The target was a putative acetyltransferase.

Target sequence: MEIRVDDLSGDQVKALIAEHLLGMAADSPPESIHALNLDGLKKPEITFWCAWEGDELLGCGAIKELNAEHGELKSMRTASAHLRKGVARHMLTHIIEEATSRGYQRISLETGSMDSFIPARKLYEDFGFEYCEPFADYVPDPNSKFMTKVIG

Starting binder sequence: GPEEARALFKKAAKSGNPQLTLRGAKEFMEEYLLEPKRYKEFAKYAEKLLKAFEPYKEGKITKDELIDELIEIFEEAVEEVEEEEQ

The predicted pose of the binder on its target:
Amino acid sequence: MEIRVDDLSGDQVKALIAEHLLGMAADSPPESIHALNLDGLKKPEITFWCAWEGDELLGCGAIKELNAEHGELKSMRTASAHLRKGVARHMLTHIIEEATSRGYQRISLETGSMDSFIPARKLYEDFGFEYCEPFADYVPDPNSKFMTKVIG
Amino acid sequence: GPEEARALFKKAAKSGNPQLTLRGAKEFMEEYLLEPKRYKEFAKYAEKLLKAFEPYKEGKITKDELIDELIEIFEEAVEEVEEEEQ
Repeated sequence: MEIRVDDLSGDQVKALIAEHLLGMAADSPPESIHALNLDGLKKPEITFWCAWEGDELLGCGAIKELNAEHGELKSMRTASAHLRKGVARHMLTHIIEEATSRGYQRISLETGSMDSFIPARKLYEDFGFEYCEPFADYVPDPNSKFMTKVIG
Repeated sequence: GPEEARALFKKAAKSGNPQLTLRGAKEFMEEYLLEPKRYKEFAKYAEKLLKAFEPYKEGKITKDELIDELIEIFEEAVEEVEEEEQ
């Protein structure tokens, strides 16, 4: 498995992002959908990675710099064909290592409160994320949960 | 498999229920991606899907309008796949 920065130009990564947005739309009302589209992921404060096995896309993840000490985990998705292969765990490990090397003191995230998001919340709990109040520009939302991890 | 997922999407779309149609579309996309060689066949529709989400995220169209566009995109994709299998 090779994890590398991606420019979002490939067909596989576009399909994965489209699937991610479709999943959010299916499970959340529009005011609760915080997932980034392609243009949002290309912003300079975003670093976007893909995990590959040869030419086959396994998954993706991103970090958004909120400030010099605080990053937001975004766009975590494993391709449906590669579930239960540890892709999300490897990606999260990689992103936490990168955030630490940048000097961040904290990583936070927003995720869904619905049952379909239980696997994601459990993954974050396993990595030591704890539930927190909304951060940055987020507001309280019954469809969202917020989690944070001190890393510095 | 992808054949079952296509049938479920088509049934959901005929029902006229937007939430059921979104779930059917999600399941079709997920089942279709279980066969990586199919990514290339779906690539042009992935771009259409991504463009459909932009005005929705900007608040320029409603969820129902987004769903109508998604139905059109996925129905075209299903027809193309069925034509290849003839």

Every structure and outcome here came from computation, and no binding was measured.

## Step 1: A7R/E30K

A7R/E30K scored above the starting design and became the parent sequence. In binder helix 2, E30 had sat near the target's E19, like charge against like. K30 only grazed target E19 and S80, so relief of repulsion seemed the likeliest benefit. Position 7, in helix 1, had no lasting target contact either way. Binder Q19 gained hydrogen bonds to the backbone of target A25 and A26.

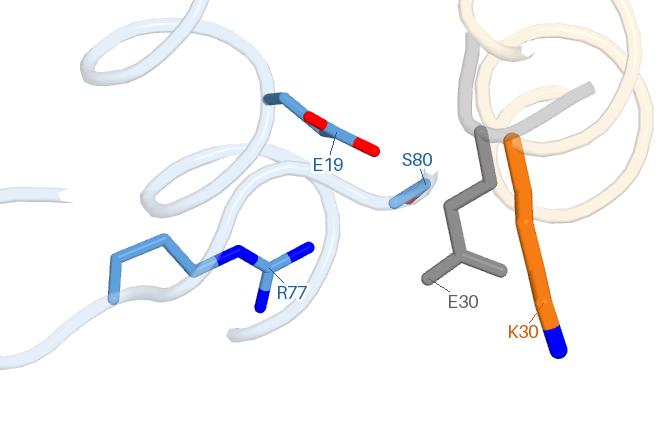
E30K near target E19, R77 and S80, with the old side chain gray, the new one orange and target residues blue. The close-ups each come from a single predicted structure, whose polar contacts are dashed; some don't hold up in repeat predictions, and the text doesn't count them.

## Step 2: L33N/Y39F

L33N/Y39F produced a large predicted loss. L33 in helix 2 had rested against target E19, and Y39 in helix 3 against target Q12, A15, L16 and A79. The variant could not be placed reliably, leaving it unclear whether the lost leucine surface or tyrosine hydroxyl mattered more.

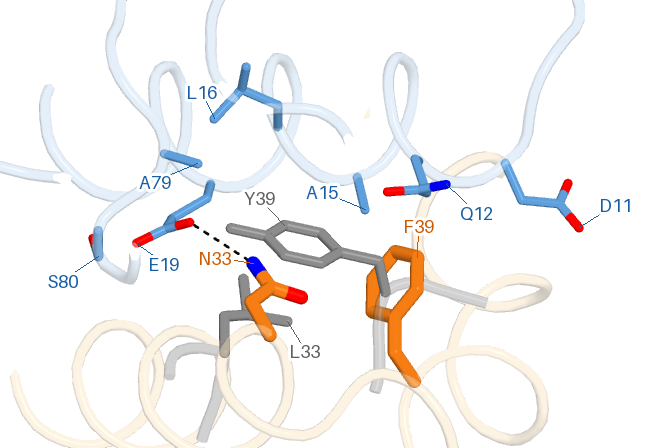
Y39F and L33N by target Q12, A15, L16, E19 and A79.

## Step 3: M29R/Y56W

M29R/Y56W scored far below the parent sequence. M29 in helix 2 had touched target E19 and L22, while Y56 in helix 3 had met target P30 and hydrogen-bonded to the E31 backbone. Added charge or bulk may have disrupted these fits, but no dependable binding position emerged.

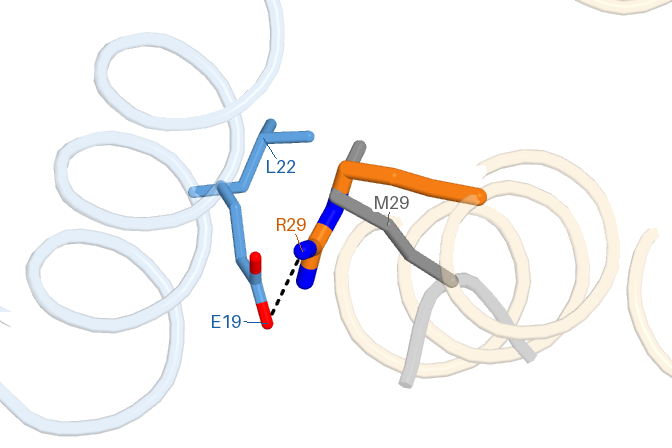
M29R beside target E19 and L22.

## Step 4: K57E/L66I

The modelled interface deteriorated with K57E/L66I. K57 in helix 3 had hydrogen-bonded to the backbone of target I33 and A35. Glutamate, unable to donate such bonds, merely brushed target A35 and N37. In helix 4, I66 lost the leucine's contact with target P30.

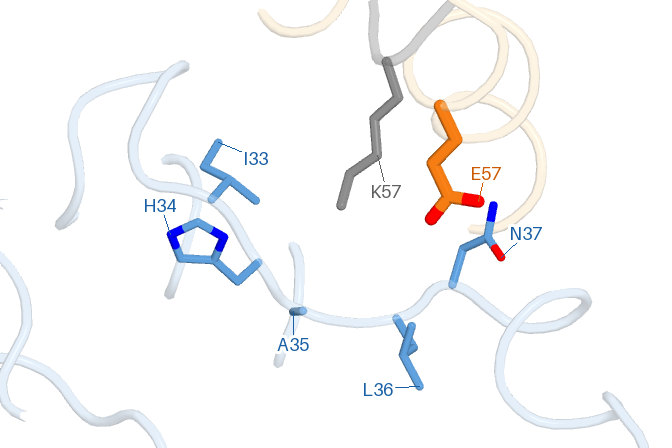
K57E near target I33, A35 and N37.

## Step 5: F42V/L49M

F42V/L49M was expected to be a weaker binder. Both positions lay in helix 3: the smaller V42 still touched target A15, while position 49 moved from target A18 to L22. Binder Q19 lost its backbone hydrogen bonds, suggesting a disturbance that reached helix 2.

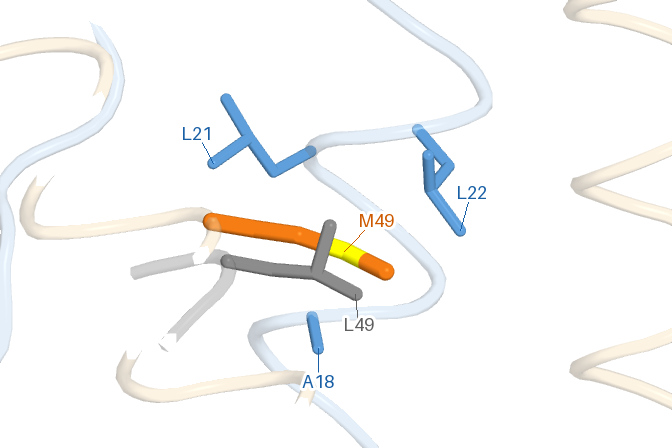
L49M among target A18, L21 and L22.

## Step 6: Q19K/Y39W

Q19K/Y39W was probably a predicted loss. K19 in helix 2 skimmed target A26 and D27 without the glutamine's backbone hydrogen bonds. The bulkier W39 kept target Q12 and A15 but lost L16 and A79. A salt bridge to target D27 passed from binder K26 to R23.

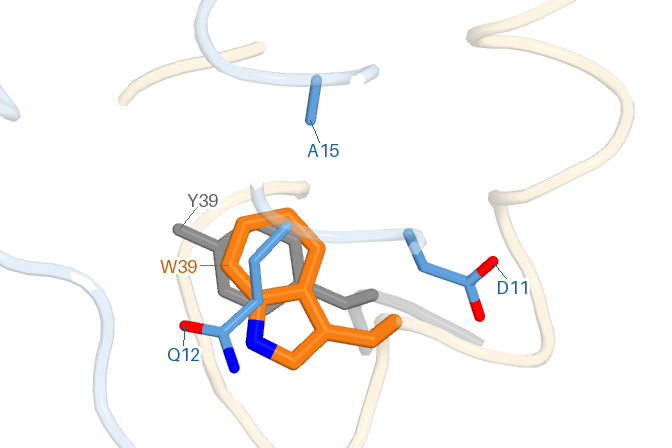
Y39W by target D11, Q12 and A15, with the old binder overlaid on the new pose.

## Step 7: K26L/A43V

K26L/A43V brought a large predicted gain and became the parent sequence. In helix 2, K26 had touched target G23 and A26 and paired with D27; L26 instead lay against target L22. In helix 3, position 43 moved from target D11 to K14 and A15. Better nonpolar packing plausibly explained the gain, though neither substitution was tested alone.

The binder shifted, with its R23 taking over the salt bridge to target D27. Its Q19 now touched target A26 and hydrogen-bonded to the backbone of A25 and S28.

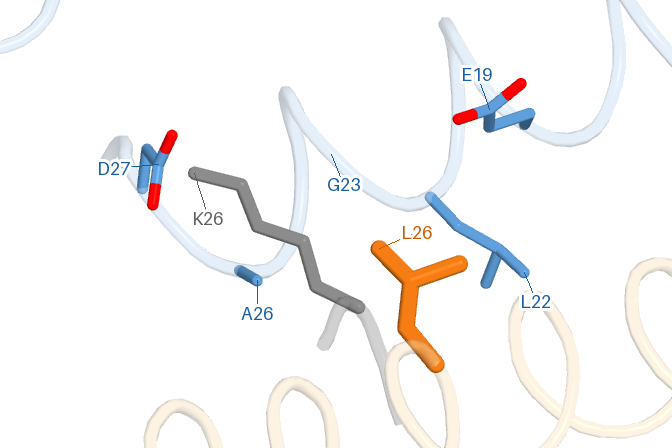
K26L near target L22, G23, A26 and D27.

## Step 8: Q19S/V43F

With Q19S/V43F, the modelled interface deteriorated sharply, and the binder docked differently. The short S19 touched target P30 and lacked the glutamine's backbone bonds. F43 reached target K14, I17, A18, L21 and L38, so its broader contact may have come at the cost of displacing the binder.

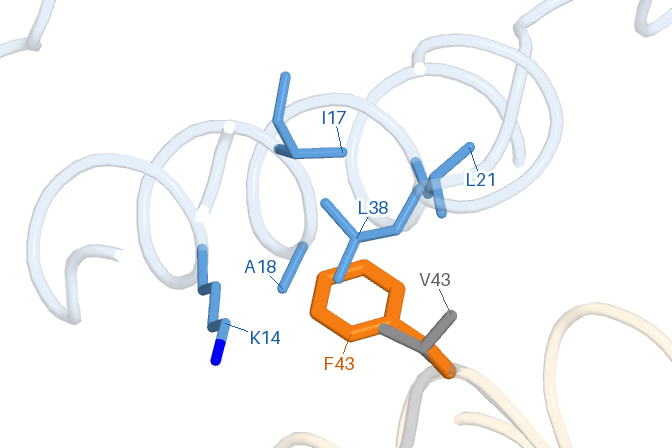
V43F among target K14, I17, A18, L21 and L38, with the old binder overlaid on the new pose.

## Step 9: L34K/K57L

L34K/K57L was predicted to be very harmful. In the binder's loop, L34 had grazed target A15 and E19, whereas K34 grazed A81. Position 57 left target P30 for L21 and N37. The binder shifted and its Q19 lost its hold, perhaps because L57 favored a different nonpolar patch.

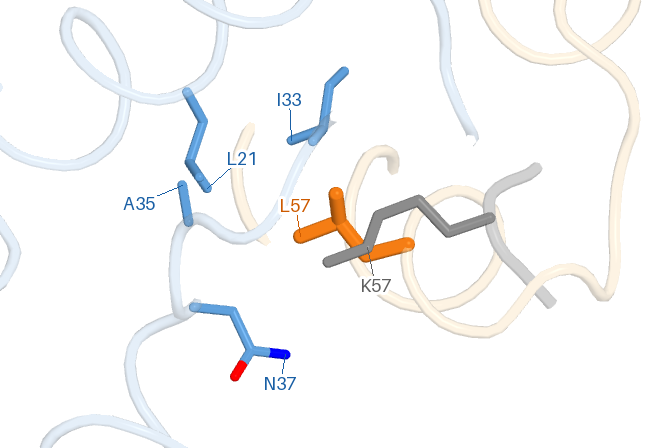
L34K's partner substitution, K57L, near target L21 and N37, with the old binder overlaid on the new pose.

## Step 10: R23E/K40E

R23E/K40E scored level with the parent sequence, which was kept. Position 23 lost its salt bridge to target D27 and most of its contact with A26, while E40 in helix 3 put a like charge beside target D11. These exposed charges may have mattered little, or a new salt bridge from binder K37 to target E56 may have compensated.

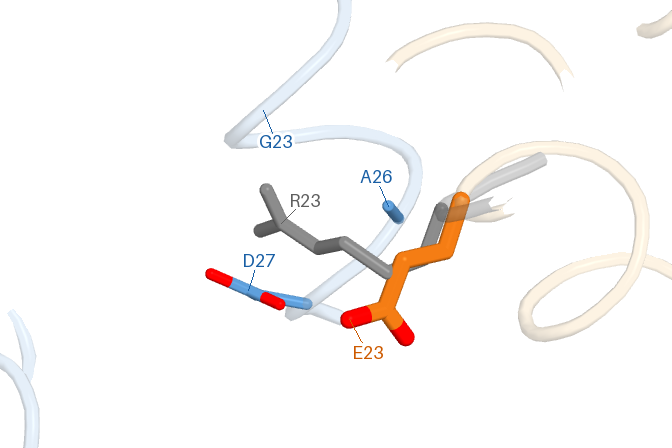
R23E beside target G23, A26 and D27.

## Step 11: L26F/L34M

L26F/L34M was predicted to be harmless but no improvement, and was not kept. F26 retained target L22 and added E19 and G23, while M34 settled against target A15 and E19. Binder K30 lost the salt bridge it had formed with target E19 in the parent sequence. Position 26 apparently had room for a larger nonpolar side chain.

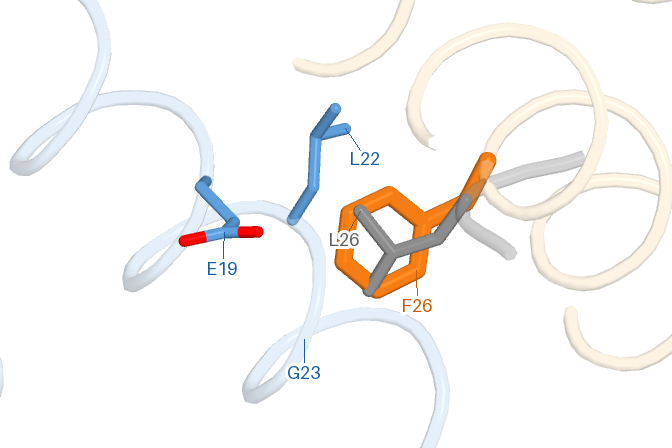
L26F against target E19, L22 and G23.

## Step 12: L22I/K40H

L22I/K40H left the modelled interface about as good, and the parent sequence stayed. In helix 2, I22 preserved the leucine's contacts with target A25 and A26 and added target L22, as might be expected of a similar nonpolar residue. H40 loosened the contact with target D11, while binder Q19 moved its hydrogen bonding to the target's A26 backbone.

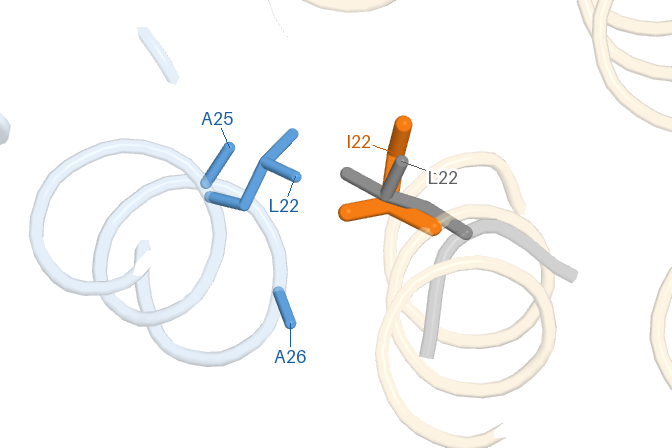
L22I against target L22, A25 and A26.

## Step 13: K40E/A46N

K40E/A46N scored below the parent sequence. A46 in helix 3 had fitted against target L22; the larger, polar N46 met target A15 instead. E40 left target D11, the binder shifted, and its Q19 lost its contacts. Since K40E had been tolerated alongside R23E, A46N was the likelier cause.

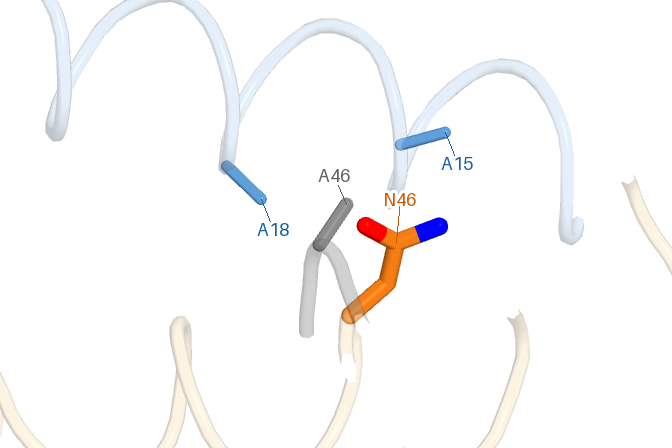
A46N near target A15 and A18, with the old binder overlaid on the new pose.

## Step 14: L34D/F42Y

L34D/F42Y was predicted to be harmful. D34 brought a negative charge close to target E19, while Y42 kept target A15 and E19 but lost the phenylalanine's contact with A18. Repulsion or a poorly accommodated hydroxyl could have outweighed a new salt bridge between binder K40 and target D11.

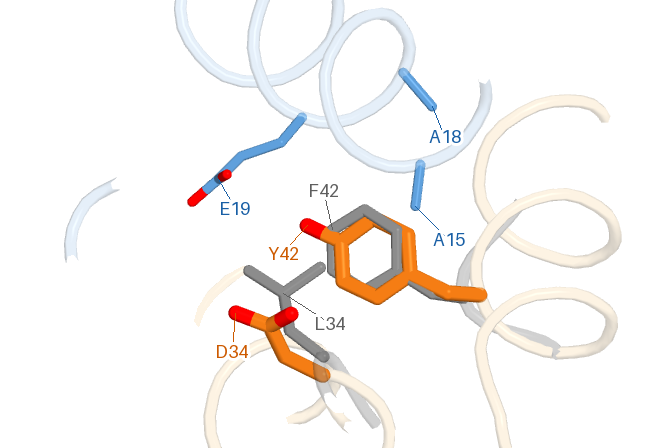
F42Y and L34D by target A15, A18 and E19.

## Step 15: L22E/Y39L

L22E/Y39L was expected to be a much weaker binder. E22 hydrogen-bonded to the target's A26 backbone but exchanged packing with A25 and A26 for target L22, placing a charge against nonpolar surface. L39 kept target D11 and Q12 but lost A15, and binder F42 lost target A18. Either substitution could have been responsible.

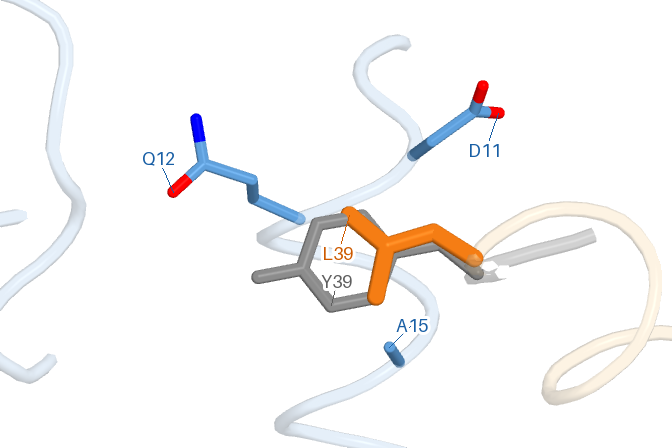
Y39L beside target D11, Q12 and A15.

## Step 16: R6Q/Q19R

R6Q/Q19R gave neither a predicted gain nor a loss, and was not carried forward. Position 6, in helix 1, remained away from the interface. R19 lay against target A26 and S28 and hydrogen-bonded to the D27 backbone, apparently replacing the glutamine's bonds with a comparable hold.

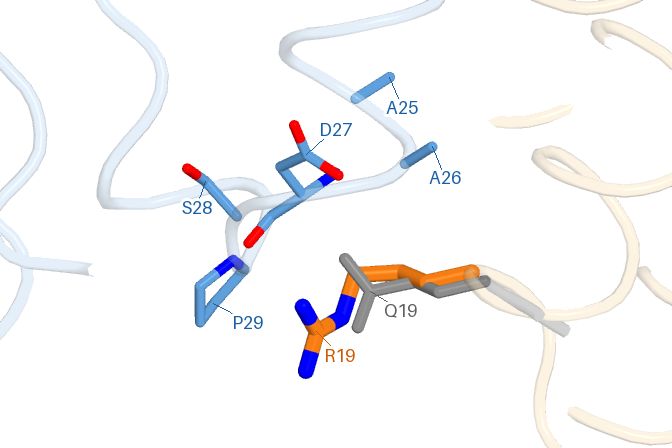
Q19R along target A25, A26, D27 and S28.

## Step 17: Q19T/F42V

Q19T/F42V scored far below the parent sequence and could not be docked with confidence. Threonine may have been too short to reach the target backbone at A25 and S28, and valine too small to cover target A15, A18 and E19 as F42 had.

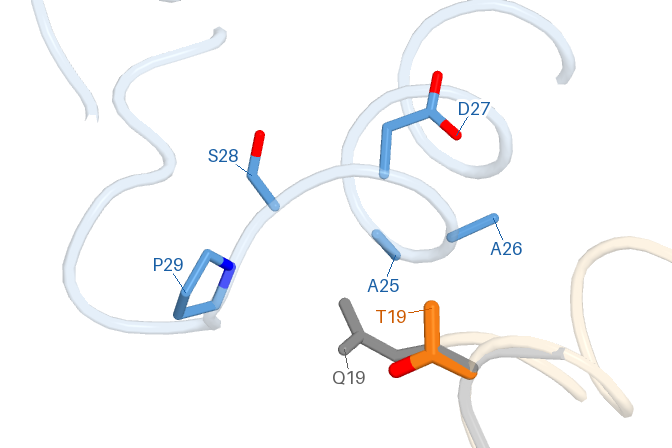
Q19T near target A25, A26 and S28, with the variant overlaid on the earlier design's pose.

## Step 18: L26M/K30V

L26M/K30V was predicted to be neutral, so the parent sequence remained. M26 kept target L22 and added G23. V30 still touched target E19 without the lysine's salt bridge, suggesting that avoiding a negative charge there mattered more than supplying a positive one.

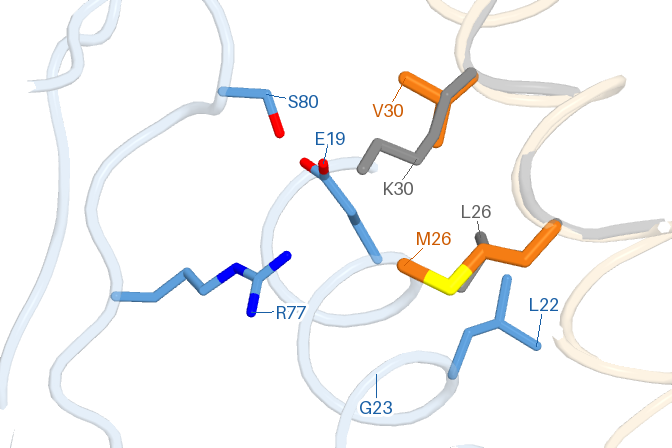
L26M and K30V near target E19, L22, G23 and S80.

## The resulting design

The best design came from step 7 and carried A7R/K26L/E30K/A43V. It scored far above the starting design, with a confidently modelled interface.

Final binder sequence: GPEEARRLFKKAAKSGNPQLTLRGALEFMKEYLLEPKRYKEFVKYAEKLLKAFEPYKEGKITKDELIDELIEIFEEAVEEVEEEEQ

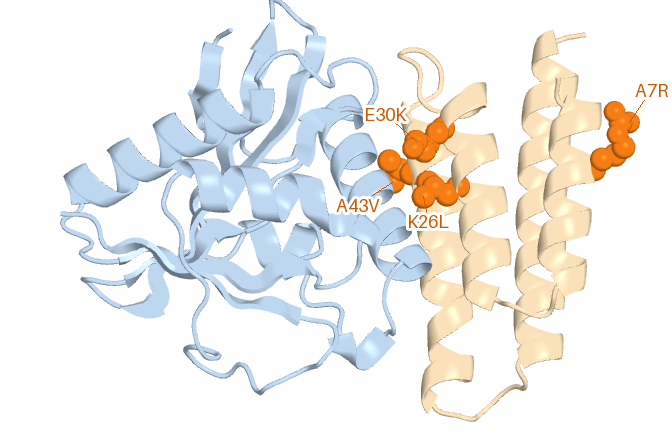
The final complex, with the target pale blue, the binder pale orange and side chains differing from the start as orange spheres.

## What the predictions favored

The predictions favored nonpolar packing by binder helices 2 and 3 along the target's helical surface from D11 to A26, though paired substitutions left individual effects uncertain. Binder L26, A46, L49 and L50 gathered around target L22, while binder L22 covered target A25 and A26. Leucine, phenylalanine or methionine suited position 26, and leucine or isoleucine position 22. Around target A15, the favored binder residues were Y39, F42 and the compact V43.

At the edge, binder position 19 did best with glutamine or arginine hydrogen-bonding to the target backbone between A25 and S28, and position 57 with lysine. Lysine or valine served at position 30, while positions 23 and 40 tolerated a joint charge reversal.

The predictions argued against acidic residues at binder positions 30 and 34 near target E19, charge at 22, short side chains at 19, a large ring at 43, a larger polar residue at 46, and the replacements tried for Y39, F42 and K57.